Design review of a minibinder against a MoaD/ThiS family protein

A tyrosine at the end of a strand, with a proline beside it, marks the binding site on this MoaD/ThiS family protein from Rhodospirillales. Nearby lies a patch of methionine and leucine side chains, bordered by acidic residues and the C-terminal tail. All structures and outcomes here are computed, so each change in binding is a prediction and not a measurement.

Target sequence: MPATSRIRWYPPLDSVKGRETELVLEAPILMGELLKRFCREDAALQRFIPAGMENGDVAGFMVLQGETLLRPTDTVEPGANLDILSAIDGG

Starting binder, 69 residues: VTEINGPDDLPPEIFDADEVTLTFIDENGNTFTFVYPRSQLSRRIRRLLRRLIRVALRQFGFRIFLEAR

Modelled complex:
Amino acid sequence: MPATSRIRWYPPLDSVKGRETELVLEAPILMGELLKRFCREDAALQRFIPAGMENGDVAGFMVLQGETLLRPTDTVEPGANLDILSAIDGG
Amino acid sequence: VTEINGPDDLPPEIFDADEVTLTFIDENGNTFTFVYPRSQLSRRIRRLLRRLIRVALRQFGFRIFLEAR
């Protein structure tokens, strides 16, 4: 079932996306693929991502799902809520 | 520079600093640096940082360092 996930963005990302956005996920997606999707949809996010994000490489991003720090190969379920931060020195 | 060994190890000096830098170093030596001006160290951010610190220390072999300026 598709479900709405809430994405909380933390400085400096919140200056681009606001503090919270919603995303309807139709099916489970890998965290790395989800981040790539966000960067394709909103090019302003790319300035906060070190070069190397292309194949799920998430250097410089930290993503929390509840009490779990996700790796690029971890799956995000529809309806899961995420907290996303970007390191400023990911290069 | 202070090494953080738990989510409650945010020293009280951060409340008087103009800027706080957190550096996360994984077991391979990769670094992730977060810089927060005091104006951005709201309750929301502090709550998140405690959670991030707890998870990073427990789930991964991160070493975490804090510098307040």

The binder's second helix lies across the target from Y10 to L69, and its second strand makes a backbone hydrogen bond with I88 in the target's tail. Every substitution is made in the binder, on the best design so far, and judged against that design.

Trial 1 changes L to V at position 48, a helix residue resting on target Y10, D83 and L85. The variant is superior by the score and is carried forward. Valine keeps all three partners, while binder F24 loses target M62 and binder F32 loses target G60. A smaller side chain may seat the helix more comfortably, though the contacts do not explain the gain.

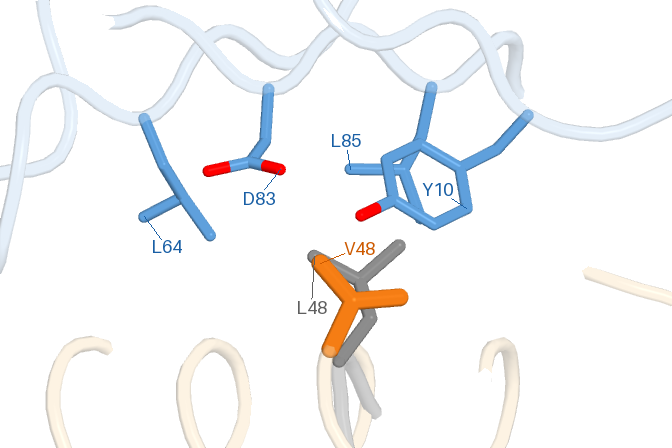
L to V at position 48, with the old side chain gray, the new one orange, and target Y10, L64, D83 and L85 blue. Dashes in these pictures mark polar contacts in a single prediction; the text counts only contacts that most of the models share.

Trial 2 changes L to D at position 52, where the helix meets target M62, L64 and L69. By the score it is far inferior, and no reliable binding pose emerges. The likely cost is burying a charge among nonpolar side chains.

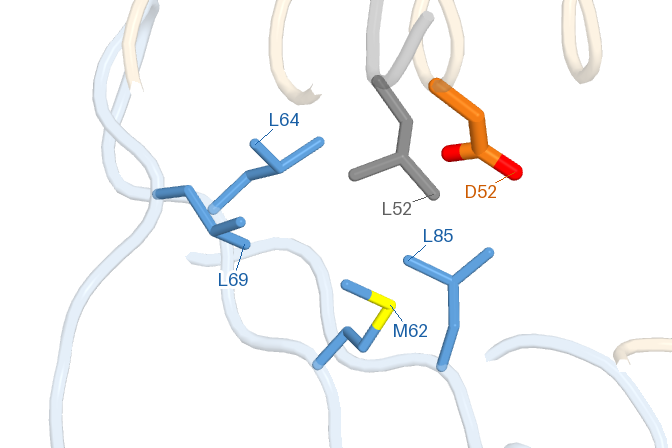
L to D at position 52, overlaid on the earlier pose, with target M62, L64, L69 and L85.

Trial 3 combines F to L at position 34, S to R at 42, I to L at 45 and F to Y at 62. Binder F34 covers target M62 and L85 through A87, binder I45 meets target Y10 and P11, and binder F62 meets target M62 and L69; the serine has no regular partner. The set is far inferior by the score. The binder cannot be placed with confidence, and no single substitution can be blamed.

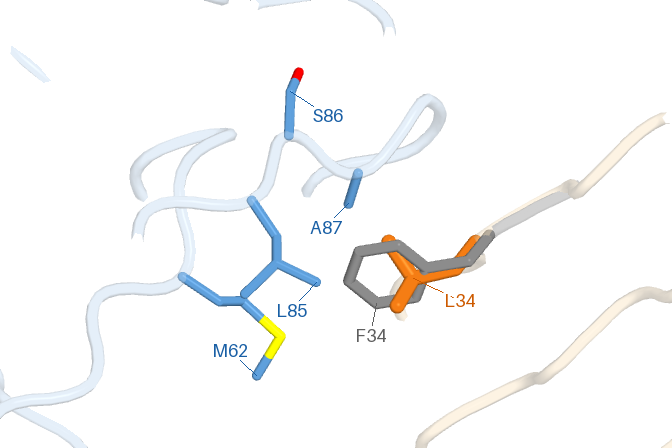
F to L at position 34, overlaid on the earlier pose, with target M62, L85, S86 and A87.

Trial 4 makes F to E at position 34, R to P at 51, L to F at 52 and F to W at 60. The arginine forms a salt bridge with target D83, positions 34 and 52 share target M62, and position 60 touches target L69 and R71. This variant is also far inferior, with no dependable pose. Proline within a helix, a charge on a nonpolar surface and added bulk are all plausible causes.

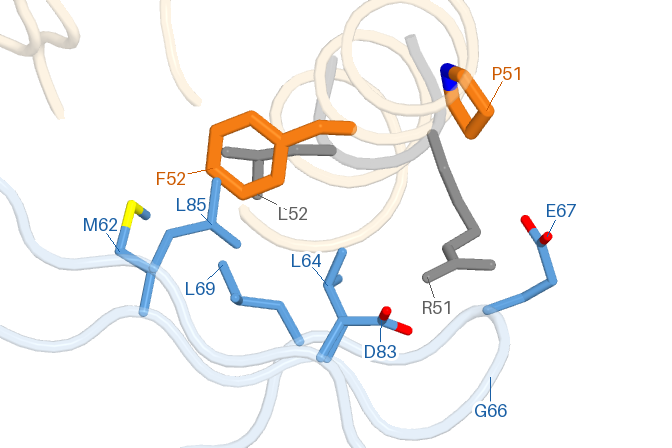
L to F at position 52 and R to P at 51, overlaid on the earlier pose, near target M62, L64, E67 and D83.

Trial 5 alters the helix with I to Y at position 45, V to D at 48, L to Q at 49 and V to I at 55. The first two sit on target Y10, the third grazes target L85, and the fourth lies along target E67 to L69. The result is far inferior by the score, and its placement is uncertain. An aspartate beside target D83 could be repelled, but its effect is not isolated.

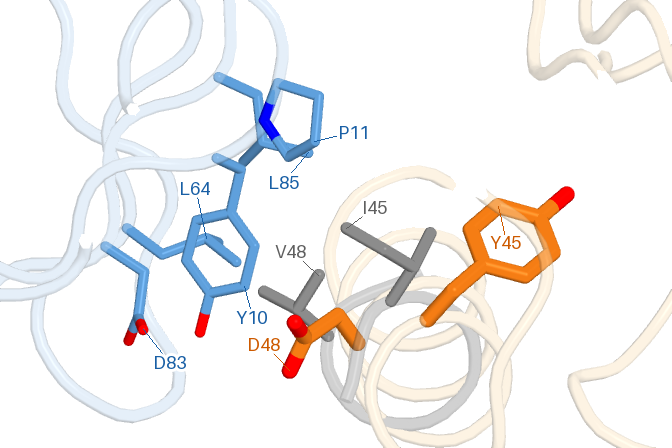
V to D at position 48 and I to Y at 45, overlaid on the earlier pose, near target Y10, P11, D83 and L85.

Trial 6 changes R to L at position 44. The arginine leans on target Y10 and R19 and hydrogen bonds to the backbone of target W9 and R19, close to the latter's positive charge. The substitution is inferior by the score. Leucine keeps only target Y10, and binder V48 loses target D83. The hydrogen bonds appear to be worth more than relief from charge repulsion.

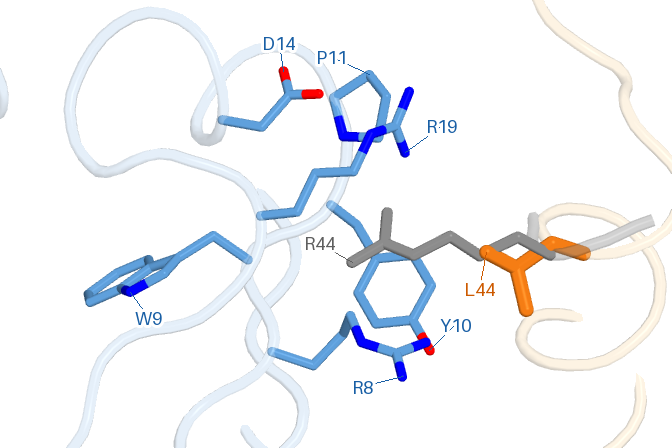
R to L at position 44, near target W9, Y10 and R19.

Trial 7 makes I to L at position 45 alone, against target Y10 and P11. It proves superior by the score and is kept. Leucine holds both partners, binder F24 regains target M62, and binder Q59 gains a hydrogen bond to the backbone of target E67. Leucine generally suits a helix better than isoleucine, which may contribute.

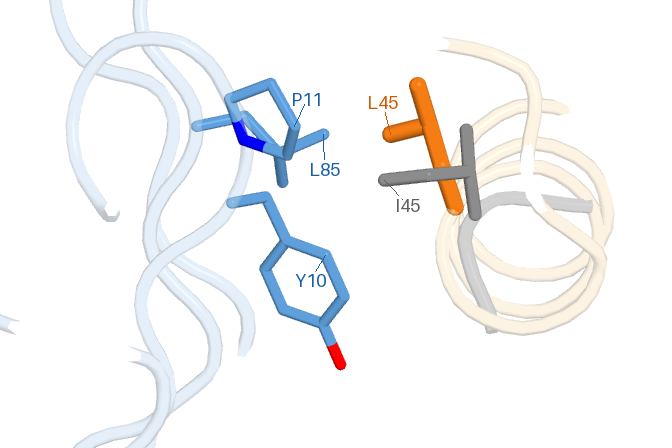
I to L at position 45, with target Y10, P11 and L85.

Trial 8 changes L to I at position 52, over target M62, L64 and L69. By the score, the variant is inferior. Isoleucine trades target L69 for L85, binder F62 loses target M62, and binder R51 switches from packing against target E67 to a salt bridge with it. This spot seems sensitive to shape as well as polarity.

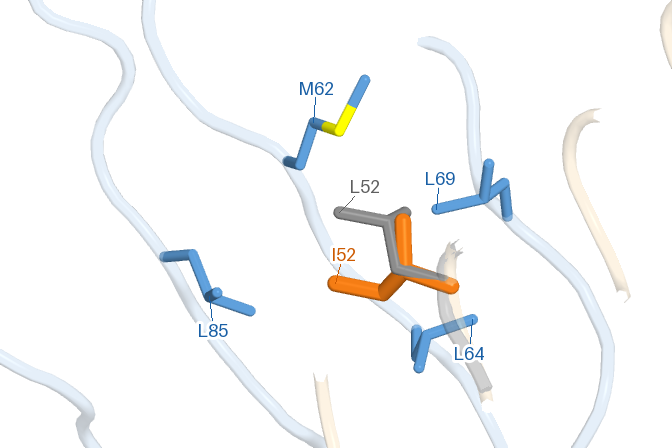
L to I at position 52, with target M62, L64, L69 and L85.

Trial 9 brings together F to I at position 34, Y to W at 36, L to F at 45 and Q to R at 59. In that order, the old residues cover target M62 and L85 through A87, brush target P11 and L85, rest on target Y10 and P11, and bond to the backbone of target E67. The combination is far inferior and yields no trustworthy pose. Two larger rings near target P11 may crowd the interface.

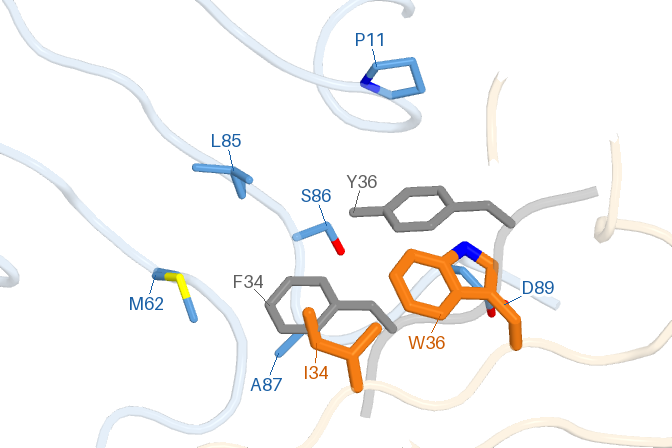
F to I at position 34 and Y to W at 36, near target P11, M62, L85 and A87.

Trial 10 changes I to Q at position 64, on the binder's third strand and without a consistent target partner. The two designs are about level by the score, so isoleucine stays. Glutamine does not engage the target either, and the contacts that shift elsewhere bring no evident net benefit.

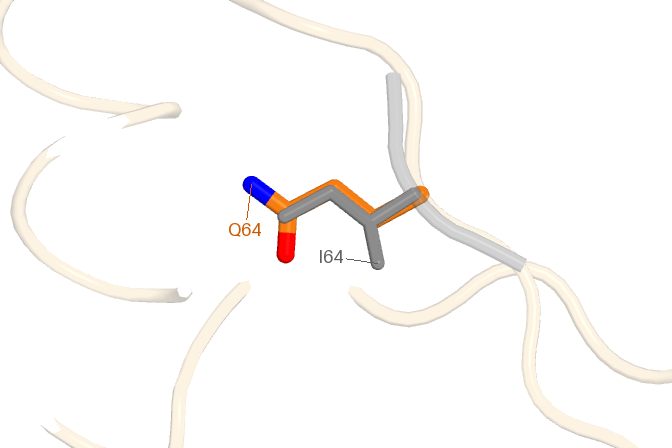
I to Q at position 64, with no target residue near enough to draw.

Trial 11 makes F to R at position 34, R to Y at 51, R to M at 54 and F to L at 60. The arginines form salt bridges with target D83 and E67, while the phenylalanines touch target residues including M62 and L69. It is far inferior by the score, with no settled pose. Losing both salt bridges could be responsible, as could placing a charge on the nonpolar patch.

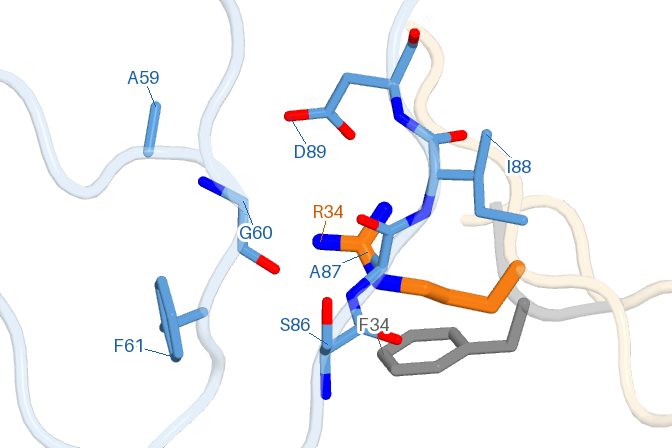
F to R at position 34, overlaid on the earlier pose, with target A59 to F61 and S86 to D89.

Trial 12 changes Q to M at position 40, a loop residue against target P11. The score is essentially unchanged, and the substitution is not adopted. Methionine makes the same contact, suggesting that the amide matters little.

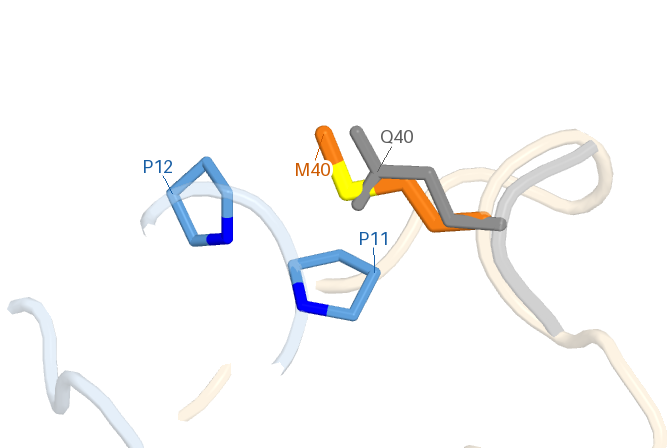
Q to M at position 40, with target P11 and P12.

Trial 13 combines N to D at position 28, F to L at 34, P to T at 37 and A to V at 68. Only the phenylalanine steadily touches the target, at M62 and L85 through A87. The set is superior by the score, and all four carry forward. Leucine retains target L85 and A87. Binder T31 gains a backbone hydrogen bond with target G90 and binder Y36 settles on target P11, while binder V35 and F62 lose target I88 and M62, respectively. The credit cannot be divided. Since leucines at 34 and 45 are now both accepted, trial 3 probably suffered from its other substitutions or their combination.

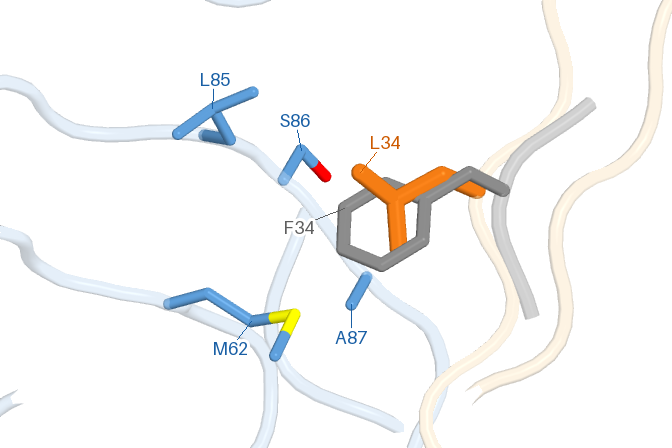
F to L at position 34, with target M62, L85, S86 and A87.

Trial 14 changes Q to L at position 59, where glutamine now touches target T68 and hydrogen bonds to the backbone of target L69. The variant is far inferior by the score. Leucine finds no stable partner, although binder L34 picks up target M62. The lost bond may matter, or a nonpolar side chain may be poorly suited to this end of the helix.

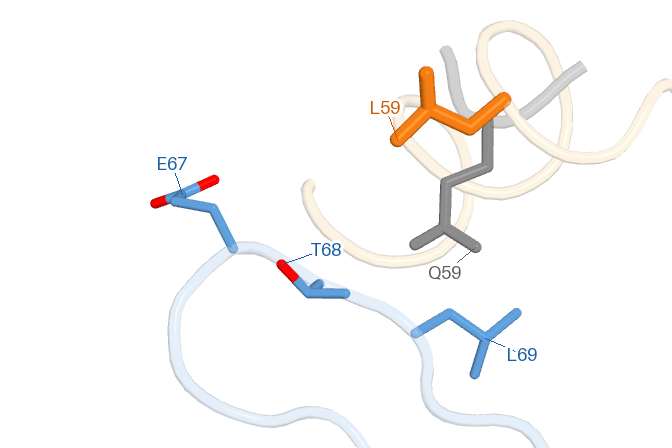
Q to L at position 59, with target E67, T68 and L69.

Trial 15 makes R to K at position 44, L to Y at 45, L to V at 52 and V to L at 55. The first pair shares target Y10, and the second shares target L64 and L69. By the score this is far inferior, and the complex cannot be modelled reliably. Several changes of shape along one helix face may together spoil the fit.

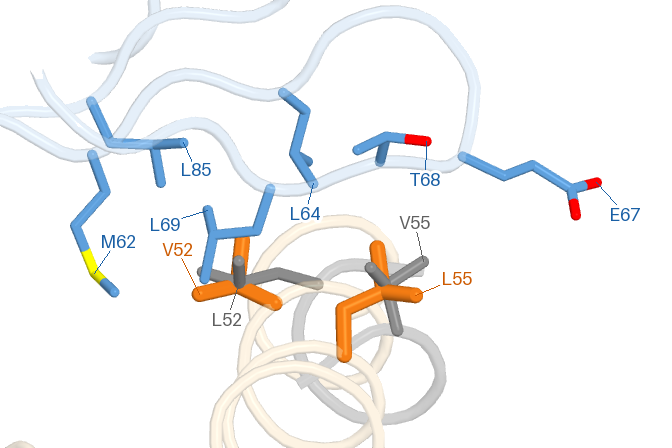
V to L at position 55 and L to V at 52, near target M62, L64, E67 and L69.

Trial 16 repeats L to I at position 52 on the updated design, where leucine still meets target M62, L64 and L69. Again it is inferior by the score. Isoleucine now touches only target L85, and among other shifts binder F62 loses target L69. The repeat suggests that branching next to the backbone points this side chain away from leucine's partners.

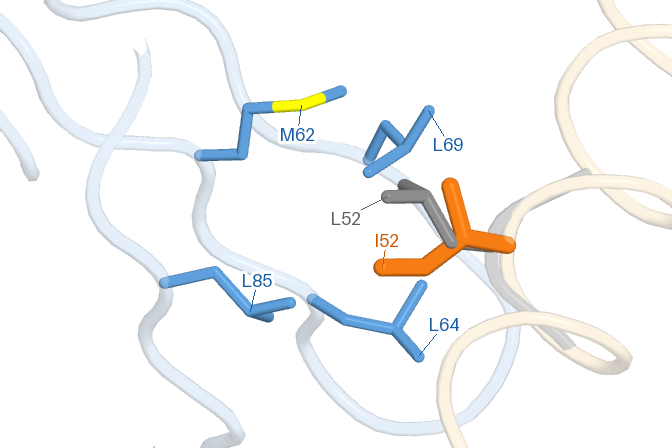
L to I at position 52, beside target M62, L64, L69 and L85.

Trial 17 combines A to T at position 56, Q to D at 59, F to G at 60 and R to V at 63. The glutamine engages target T68 and L69, the phenylalanine now only skims target R71, and the others have no lasting contact. The variant is superior by the score and becomes the best design so far. Of the new residues only threonine reaches the target, lightly, at L69. Binder R58 gains a hydrogen bond to the backbone of target E67, while binder T31 and L52 lose target G90 and L69, respectively. These contacts do not account for the gain. Glutamine's bond is dispensable in this setting, so trial 14 may reflect leucine's nonpolar character more than the missing bond.

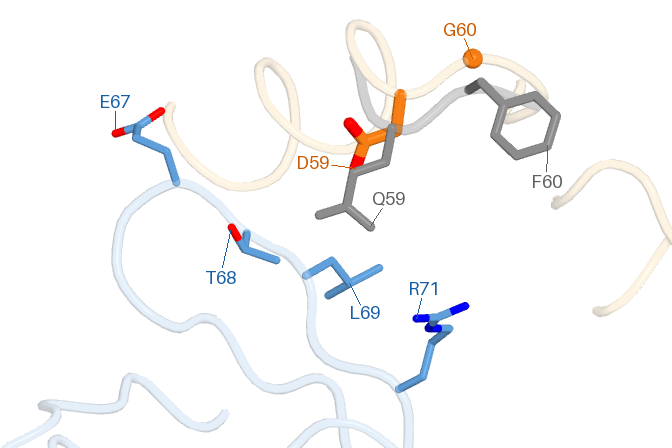
Q to D at position 59 and F to G at 60, with target E67, T68, L69 and R71.

Trial 18 changes T to S at position 31, which lightly brushes the target's tail from D89 to G91. Neither design is clearly superior by the score, and threonine remains. Serine makes no persistent contact, while binder R58 adds a salt bridge to target E67. The threonine's methyl group appears to contribute little.

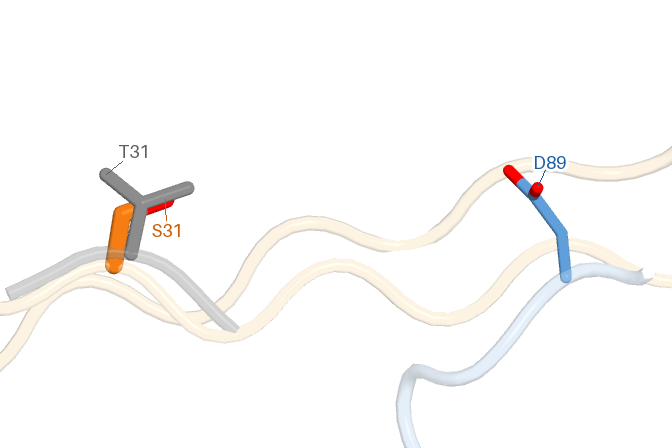
T to S at position 31, with target D89.

Trial 19 changes R to D at position 51. The arginine lies against target L64 and E67, hydrogen bonds to the backbone of target G66 and pairs with target D83. The charge reversal is inferior by the score. Aspartate only just reaches target L64, and a new salt bridge from binder R58 to target E67 does not compensate. A short acid probably both loses arginine's reach and repels the acidic rim.

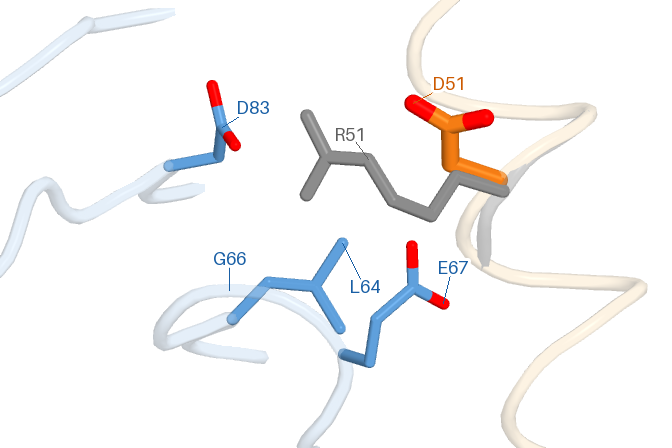
R to D at position 51, with target L64, G66, E67 and D83.

The best design overall comes from trial 17 and includes the substitutions from trials 1, 7 and 13. It is far superior to the start by the score, and its interface is predicted with confidence.

Final sequence: VTEINGPDDLPPEIFDADEVTLTFIDEDGNTFTLVYTRSQLSRRLRRVLRRLIRVTLRDGGFVIFLEVR

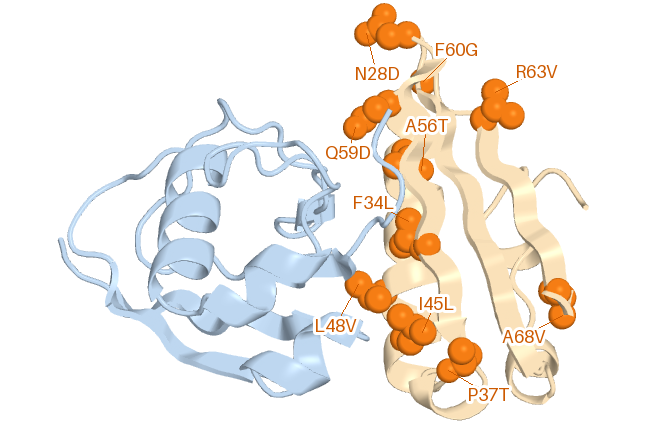
The final complex, with the target pale blue, the binder pale orange and side chains that differ from the start as orange spheres.

The predictions favor a binder helix with closely fitted aliphatic side chains: leucine at 45 against target Y10, valine at 48 against target Y10 and L85, and leucine at 52 on target M62 and L64. Valine at 55 extends this face to target L69, though it is never tested alone. They also favor arginine at 44, for the backbone of target W9 and R19, and at 51, for target D83. Binder R54 and R58 engage target E67. Alongside the helix, binder T33 pairs with the backbone of target I88, with nonpolar residues at 32 and 34 covering target M62, L85 and A87.

The predictions disfavor aspartate or isoleucine at binder position 52, an acid at 51, and leucine at 44 or 59. Charges at 34 or 48, aromatic rings at 45 and proline within the helix also deserve caution, although they appear only in groups of substitutions. Positions 31, 40 and 64 each tolerate the one alternative tried, with little change in predicted binding.